Fitting a Nanobody to a D-Alanyl Carrier Protein

The target is the D-alanyl carrier protein of Viridibacillus, from a family that delivers D-alanine for the modification of teichoic acids in the bacterial cell envelope.

Target sequence: MEKQKVYELLAEVCQEDVVVEQPDIDLFEEGLLDSFGIITFLVEVEEKFGISVSITEFTREEWNTPNRIAEQLAERV

The binder is a nanobody, which starts as: QVQLQESGGGLVQPGGSLRLSCAASGSSISDYTLGWYRQPPGKQREWVATINDGGRTLYADSVKGRFAISRDNAKNTVYLQMNDLKPEDTAVYYCNAFLDLENSWGQGTQVTVSS

Structure prediction before any mutation:
């Protein structure tokens, strides 16, 4: 899994380039990714990368930064 | 803590229509992102449709143009209008309320599309 592609998708969904520039930024503390954005992201992840992630798997503790999201997706390739 | 209860499922012929309702209690749905999911027989639960607190919608490709999600915050209820139903739409349909990375699920309502 190429992390840069995950960061770029997140930046598109969040409409913020900071997610590419600062891959350890907390997406929820900073208000960059809301509930609808999460669902949009998971739909796009399946469409573009072929990875299916349930909404119930998405947690603050494991999915709160672009880097952690990329790591979670890499484990599912 | 929101509790959800689906209704409106049943047996319908191909090409028919059903409207599912999901009544919420315990909290207002106003801030929630709401959705419908379904579990076909012997398969994993799959996403169907989502509506955010501002009324923006998303649909799975398999239901676009046939299904419509809506919300009525005053009645604390979310709906799924299902038109032009097909046998592959047969599933248990679940309502979901999602806020602050927390999910609440209903018990499900059975939809069966068969001749």
């Amino acid at each position: 899994m190429e992390k840069q592609k995950v960061y770029e998708l997140l930046a598109e969904v969040c409409q913020e380039d900071v997610v590419v520039e600062q891959p350890d930024i907390d997406l929820f503390e900073e208000g960059l990714l809301d509930s609808f954005g999460i669902i949009t992201f998971l739909v796009e992840v399946e469409e573009k990368f072929g990875i299916s992630v349930s909404i119930t798997e998405f947690t603050r503790e494991e999915w709160n930064t672009p880097n952690r999201i990329a790591e979670q997706l890499a484990e599912r390739v | 803590q929101v509790q959800l209860q689906e209704s409106g499922g049943g047996l319908v012929q191909p090409g028919g229509s059903l409207r599912l309702s999901c009544a919420a209690s315990g909290s207002s749905i106003s801030d929630y992102t709401l959705g419908w999911y379904r579990q076909p027989p012997g398969k994993q639960r799959e996403w169907v449709a989502t509506i955010n607190d501002g009324g923006r919608t998303l649909y799975a490709d398999s239901v676009k143009g046939r299904f419509a999600i809506s919300r009525d915050n005053a009645k604390n209820t979310v709906y799924l209008q299902m038109n032009d139903l097909k046998p592959e739409d047969t599933a248990v349909y679940y309502c979901n309320a999602f806020l602050d990375l927390e999910n609440s699920w209903g018990q499900g309502t059975q939809v069966t599309v068969s001749s």

Residues are numbered sequentially along each chain, not by an antibody convention. The site on the target comprises helical residues F28, S35, F36, I38, I39, T40, V43, I55 and T56, and loop residues F58 and R60. However plausible they seem, all structures and binding effects here are computed, not measured. Each mutant is built from, and compared with, the incumbent, the best design so far. Swaps always refer to the binder.

The first mutant is R56N, in CDR2, where the arginine lies against target F36. Its predicted affinity is similar to that of the starting design, which remains the incumbent. Asparagine also reaches F36, suggesting that this contact needs neither the length nor the charge of arginine.

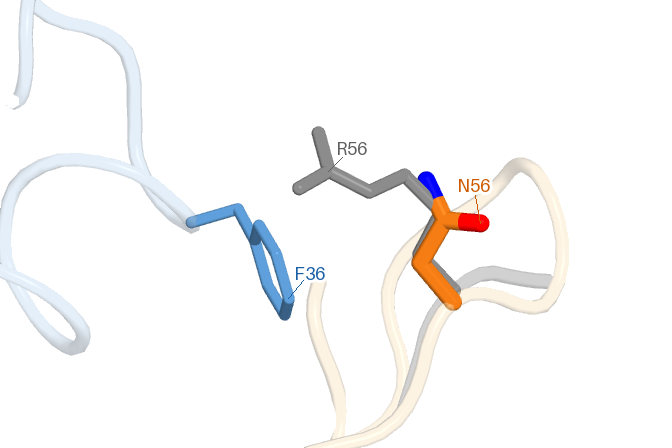
R56N beside target F36, with the old side chain gray, the new one orange and target residues blue. These views use one predicted model apiece and draw its polar contacts as dashes; the text follows the consensus of the predictions, so the two can differ.

Next comes T33I+R56Y+T57G. In CDR1, T33 rests on target S35 and F36; in CDR2, R56 meets F36 and T57 only grazes it. When these swaps are modeled, the complex is greatly destabilized. No reliable binding arrangement emerges, so there are no new contacts to inspect and no single swap to blame.

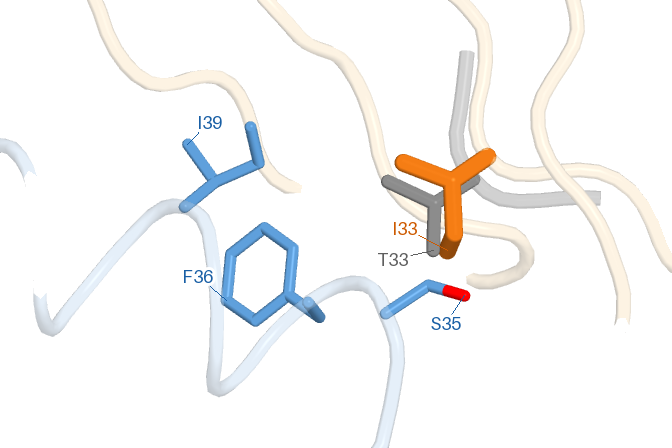
T33I with target S35, F36 and I39.

The mutant T33L+T50I+L101I alters all three CDRs. Binder T33 touches target S35 and F36, T50 touches F36 and I39, and L101 sits among F28, I38, F58 and R60. The predicted effect is a much looser hold, again with no dependable placement of the binder. Both this mutant and the last enlarge residue 33, a possible common cause.

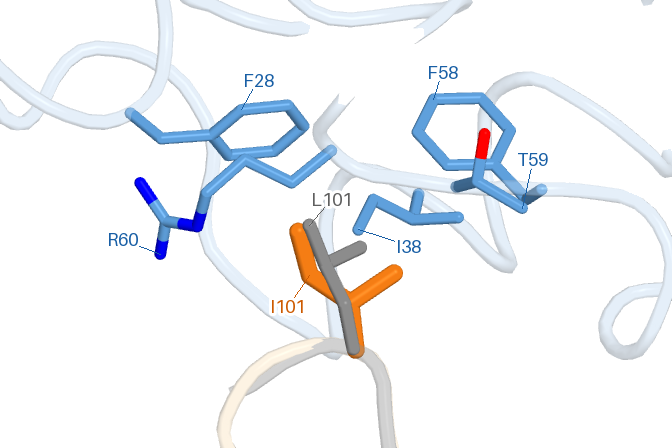
L101I with target F28, I38, F58, T59 and R60.

F98T replaces a CDR3 ring that lies across target S35, I38 and I55. If it is introduced, binding is expected to weaken sharply. Threonine retains only S35, and binder L101 also loses target F58. The ring probably both covers the two isoleucines and helps position the rest of the loop.

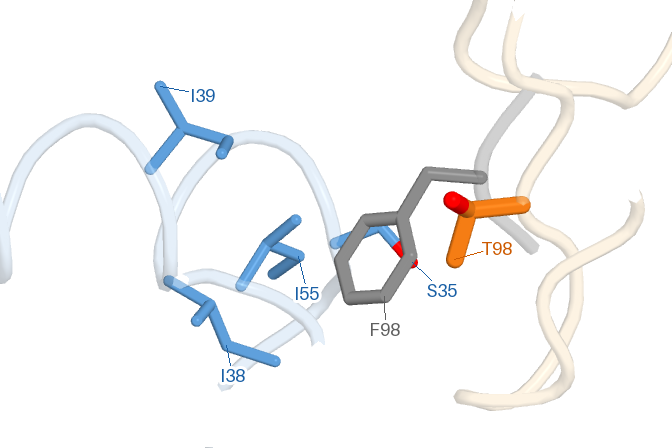
F98T with target S35, I38, I39 and I55.

In T50A+R56L+N103A, the outgoing T50 contacts target F36 and I39, R56 contacts F36, and N103, in CDR3, contacts I55 and T56. The calculations indicate that this combination favors complex formation, and it becomes the incumbent. A50 keeps I39, L56 keeps F36, and A103 only brushes its former partners. Binder F98 gains contact with target I39 and a backbone hydrogen bond to S35, while framework Y37 loses target I55. Smaller, nonpolar side chains may let the binder settle closer to this hydrophobic surface, although the credit cannot be divided among the swaps.

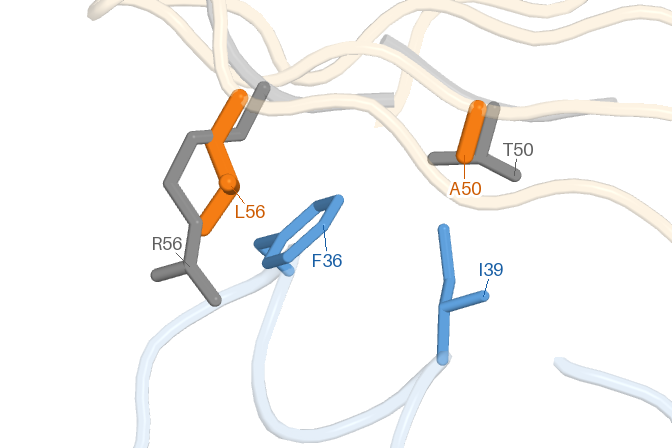
T50A and R56L with target F36 and I39.

Here T57F is examined, at a position that hardly reaches target F36. Predicted binding is essentially unaffected, and the swap is not kept. Phenylalanine makes no more contact than threonine, presumably because this side chain is poorly placed to reach the target.

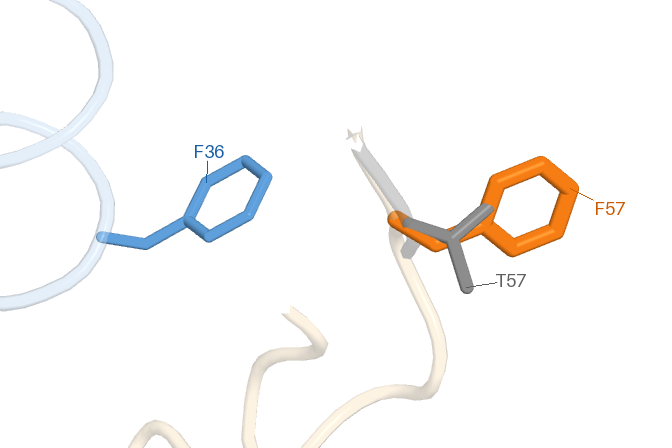
T57F near target F36.

L101Q changes the leucine lodged among target F28, I38, F58 and R60. The variant has lower predicted affinity than the incumbent. Glutamine still meets F28 and I38 but gives up F58 and R60. Its polar amide is probably a poor substitute for a branched hydrocarbon beside these aromatic and aliphatic groups.

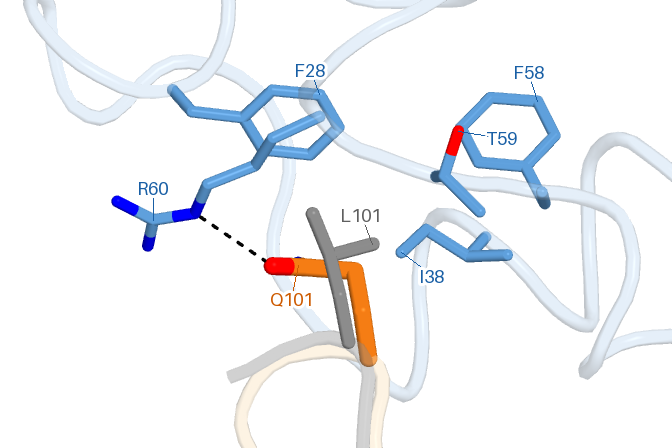
L101Q with target F28, I38, F58, T59 and R60.

F98A+L101G+A103N lies wholly within CDR3. Binder F98 covers target S35, I38, I39 and I55 and hydrogen-bonds to S35 through its backbone; L101 meets F28, I38, F58 and R60; A103 skims I55 and T56. The modeled complex is strongly destabilized. All three new residues make only glancing contact, and binder A50 loses target I39. Binder Y37 regains target I55, and D100 forms a backbone hydrogen bond to target R60, but these apparently cannot replace so much hydrophobic packing.

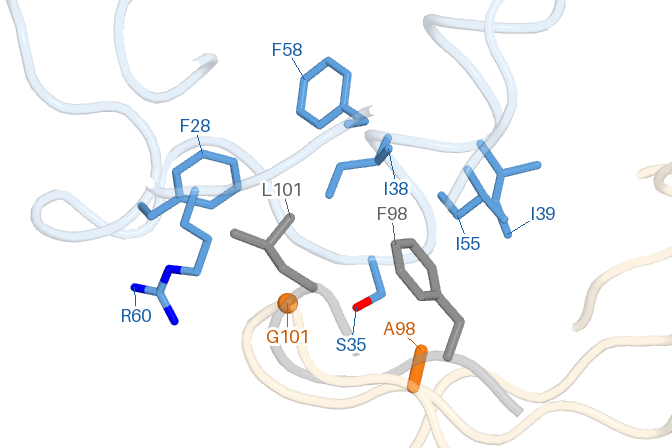
L101G and F98A with target F28, S35, I38, I39, I55, F58 and R60.

The next change is T33L alone. In the incumbent, T33 packs against target S35 and F36 and hydrogen-bonds to the F36 backbone. The computed hold on the target is far looser, with no convincing bound arrangement. This swap is therefore sufficient to disrupt the model. Leucine is bulkier than threonine and lacks its hydroxyl, and either difference could matter so near the target backbone.

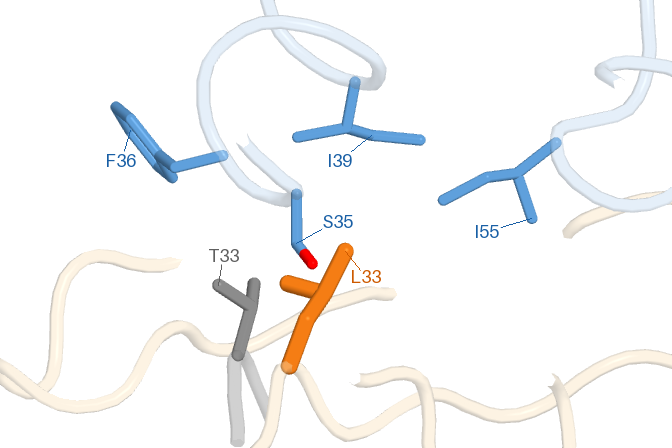
T33L with target S35, F36, I39 and I55.

T33N+N52M+L56M replaces the same hydrogen-bonding threonine and two CDR2 residues that flank target F36. With these swaps, binding is expected to become much weaker, and the binder cannot be placed with confidence. Polarity alone may be insufficient at position 33, since asparagine differs from threonine in size and geometry, but the methionines could also be responsible.

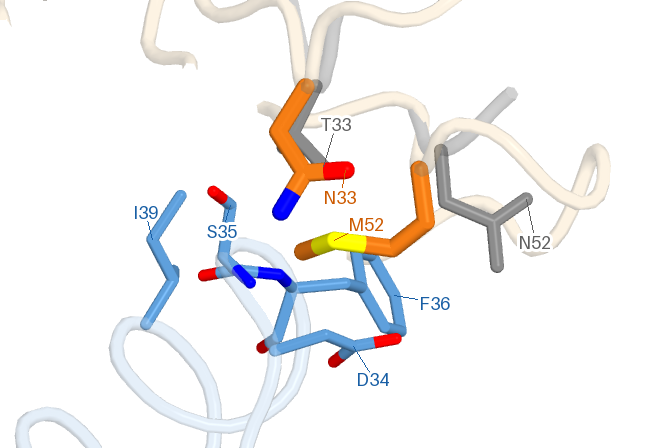
T33N and N52M, laid onto the earlier design's pose, with target D34, S35, F36 and I39.

F98Y adds a hydroxyl to the ring covering target S35, I38, I39 and I55. The calculations indicate that it favors complex formation, and this mutant becomes the incumbent, retaining the three earlier swaps. Tyrosine preserves the same packing and the backbone hydrogen bond to S35. No new partner appears, so the contacts do not explain the gain.

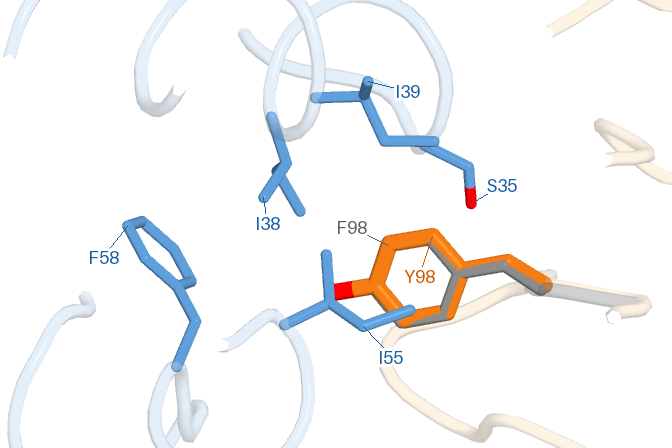
F98Y with target S35, I38, I39, I55 and F58.

Now consider L99Y, at a CDR3 position that only grazes target S35. Modeled binding is little changed, and the incumbent stands. Tyrosine is just as peripheral as leucine. Neighboring binder D100 gains a salt bridge with target R60, but such a pair may contribute little when water competes for both charges.

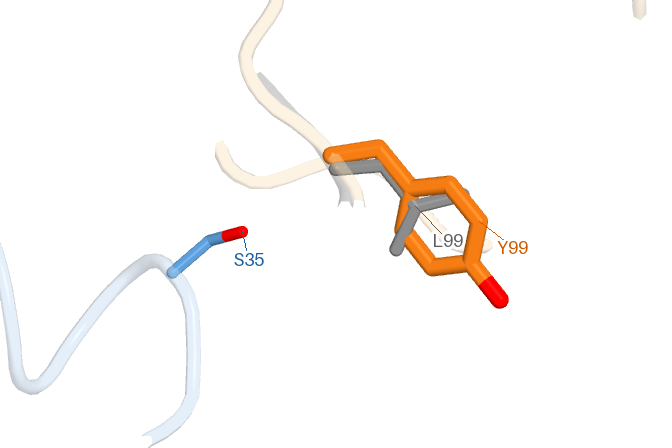
L99Y near target S35.

In L56S+N96G+Y98W, binder L56 starts against target F36, N96 of CDR3 barely reaches I55, and Y98 spans S35, I38, I39 and I55. Predicted affinity is far lower than the incumbent's, and no trustworthy complex is obtained. Tryptophan may be too large, glycine may loosen the base of CDR3, or serine may leave F36 uncovered; this mutant cannot distinguish these possibilities.

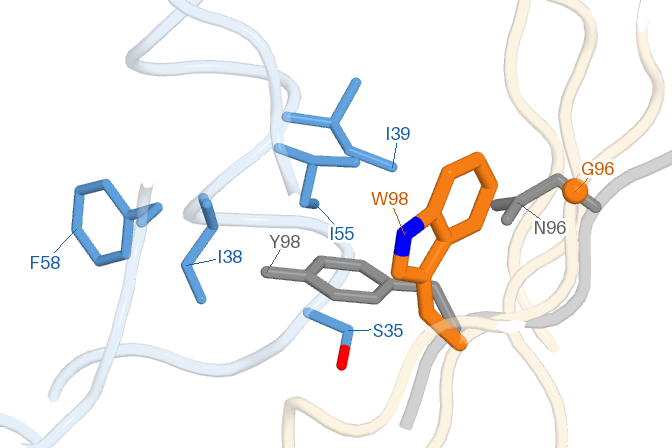
Y98W and N96G with target S35, I38, I39, I55 and F58.

Next is A50L+I51D+D100N. Binder A50 now touches target F36 and I39, whereas I51 just brushes F36 and D100 just brushes S35. When modeled, the complex is severely destabilized. L50 keeps both partners, D51 makes no steady contact, and N100 remains marginal. Binder T33 loses target S35 and its hydrogen bond to F36, and framework W47 loses target I39. Leucine may wedge the surfaces apart, though aspartate at the normally inward-facing position 51 could also distort CDR2.

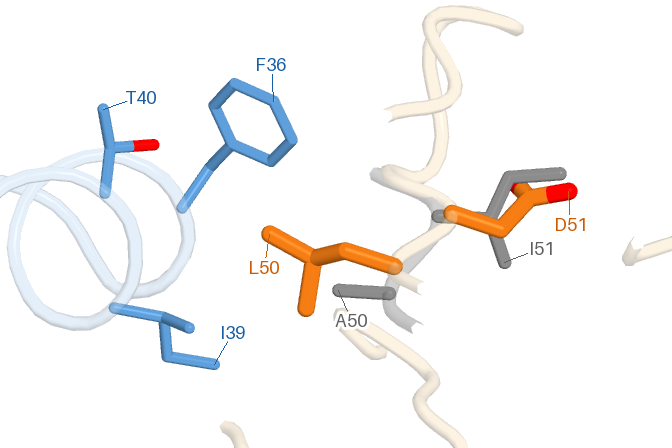
A50L and I51D with target F36, I39 and T40.

L58Y replaces a CDR2 leucine resting on target F36 and T40. The predicted result is a far looser hold. Yet tyrosine keeps both partners, reaches target V43 and hydrogen-bonds to target E44. The contacts do not account for the loss, a reminder that touching more residues need not mean fitting better.

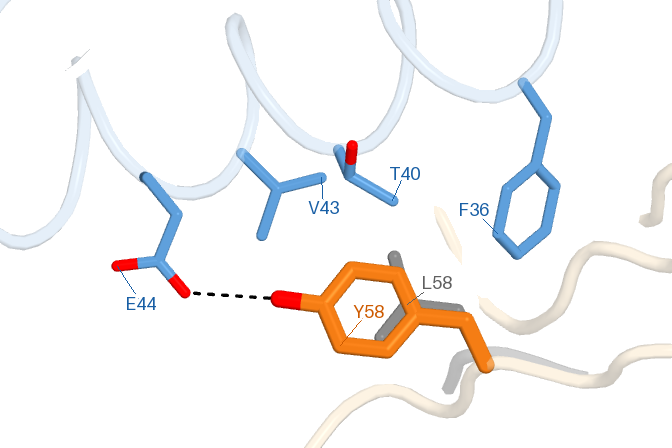
L58Y with target F36, T40, V43 and E44.

A50F puts a ring in place of the methyl group facing target F36 and I39. If it is introduced, binding is expected to weaken. F50 touches only I39. Binder T33 gains target I39 and L58 gains V43, but T33 loses S35 and its hydrogen bond to F36, and W47 loses I39. The same losses accompanied leucine here, suggesting that bulk at position 50 displaces neighboring contacts.

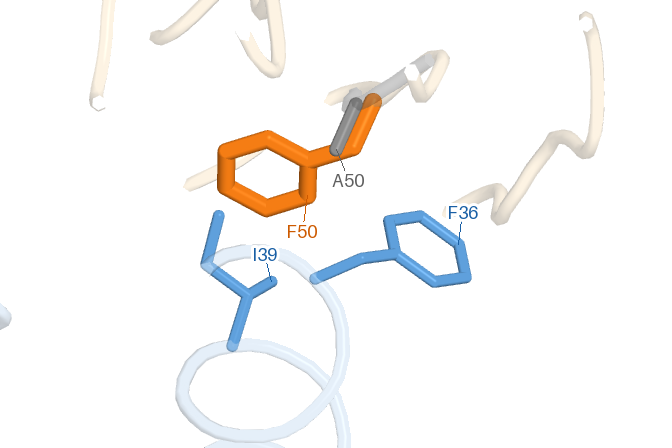
A50F with target F36 and I39.

The best design overall is T50A+R56L+F98Y+N103A, which has a confidently modeled interface and is predicted to bind better than the starting nanobody.

Final sequence: QVQLQESGGGLVQPGGSLRLSCAASGSSISDYTLGWYRQPPGKQREWVAAINDGGLTLYADSVKGRFAISRDNAKNTVYLQMNDLKPEDTAVYYCNAYLDLEASWGQGTQVTVSS

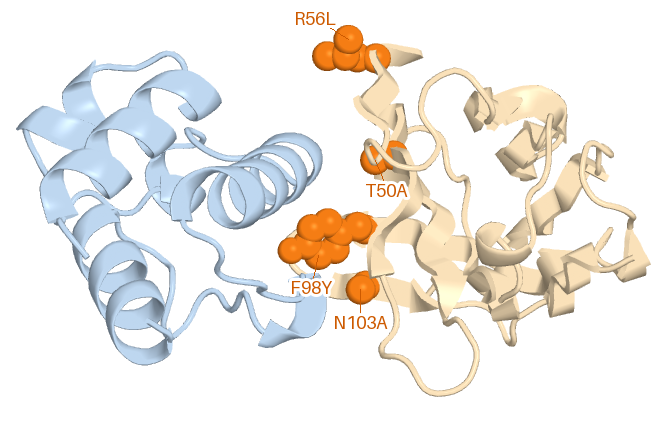
The final complex, with the target pale blue, the binder pale orange and side chains that differ from the start as orange spheres.

For this target, the predictions favor a close hydrophobic fit anchored by binder positions 33, 98 and 101. Position 33 is best left as threonine, hydrogen-bonded to the backbone of target F36. Position 98 calls for an aromatic ring, preferably tyrosine, over target S35, I38, I39 and I55. Position 101 favors leucine among target F28, I38, F58 and R60.

Around these anchors, the favored binder keeps a small residue at 50 and surrounds target F36 with N52, L56 and L58. Binder W47 covers target I39 and V43, while A103 and W105 meet target I55. Positions 57 and 99 tolerate aromatic swaps without predicted benefit. The models argue against enlarging 33, 50 or 58, shrinking 98 or making 101 polar, and against assuming that an added hydrogen bond or salt bridge improves the complex.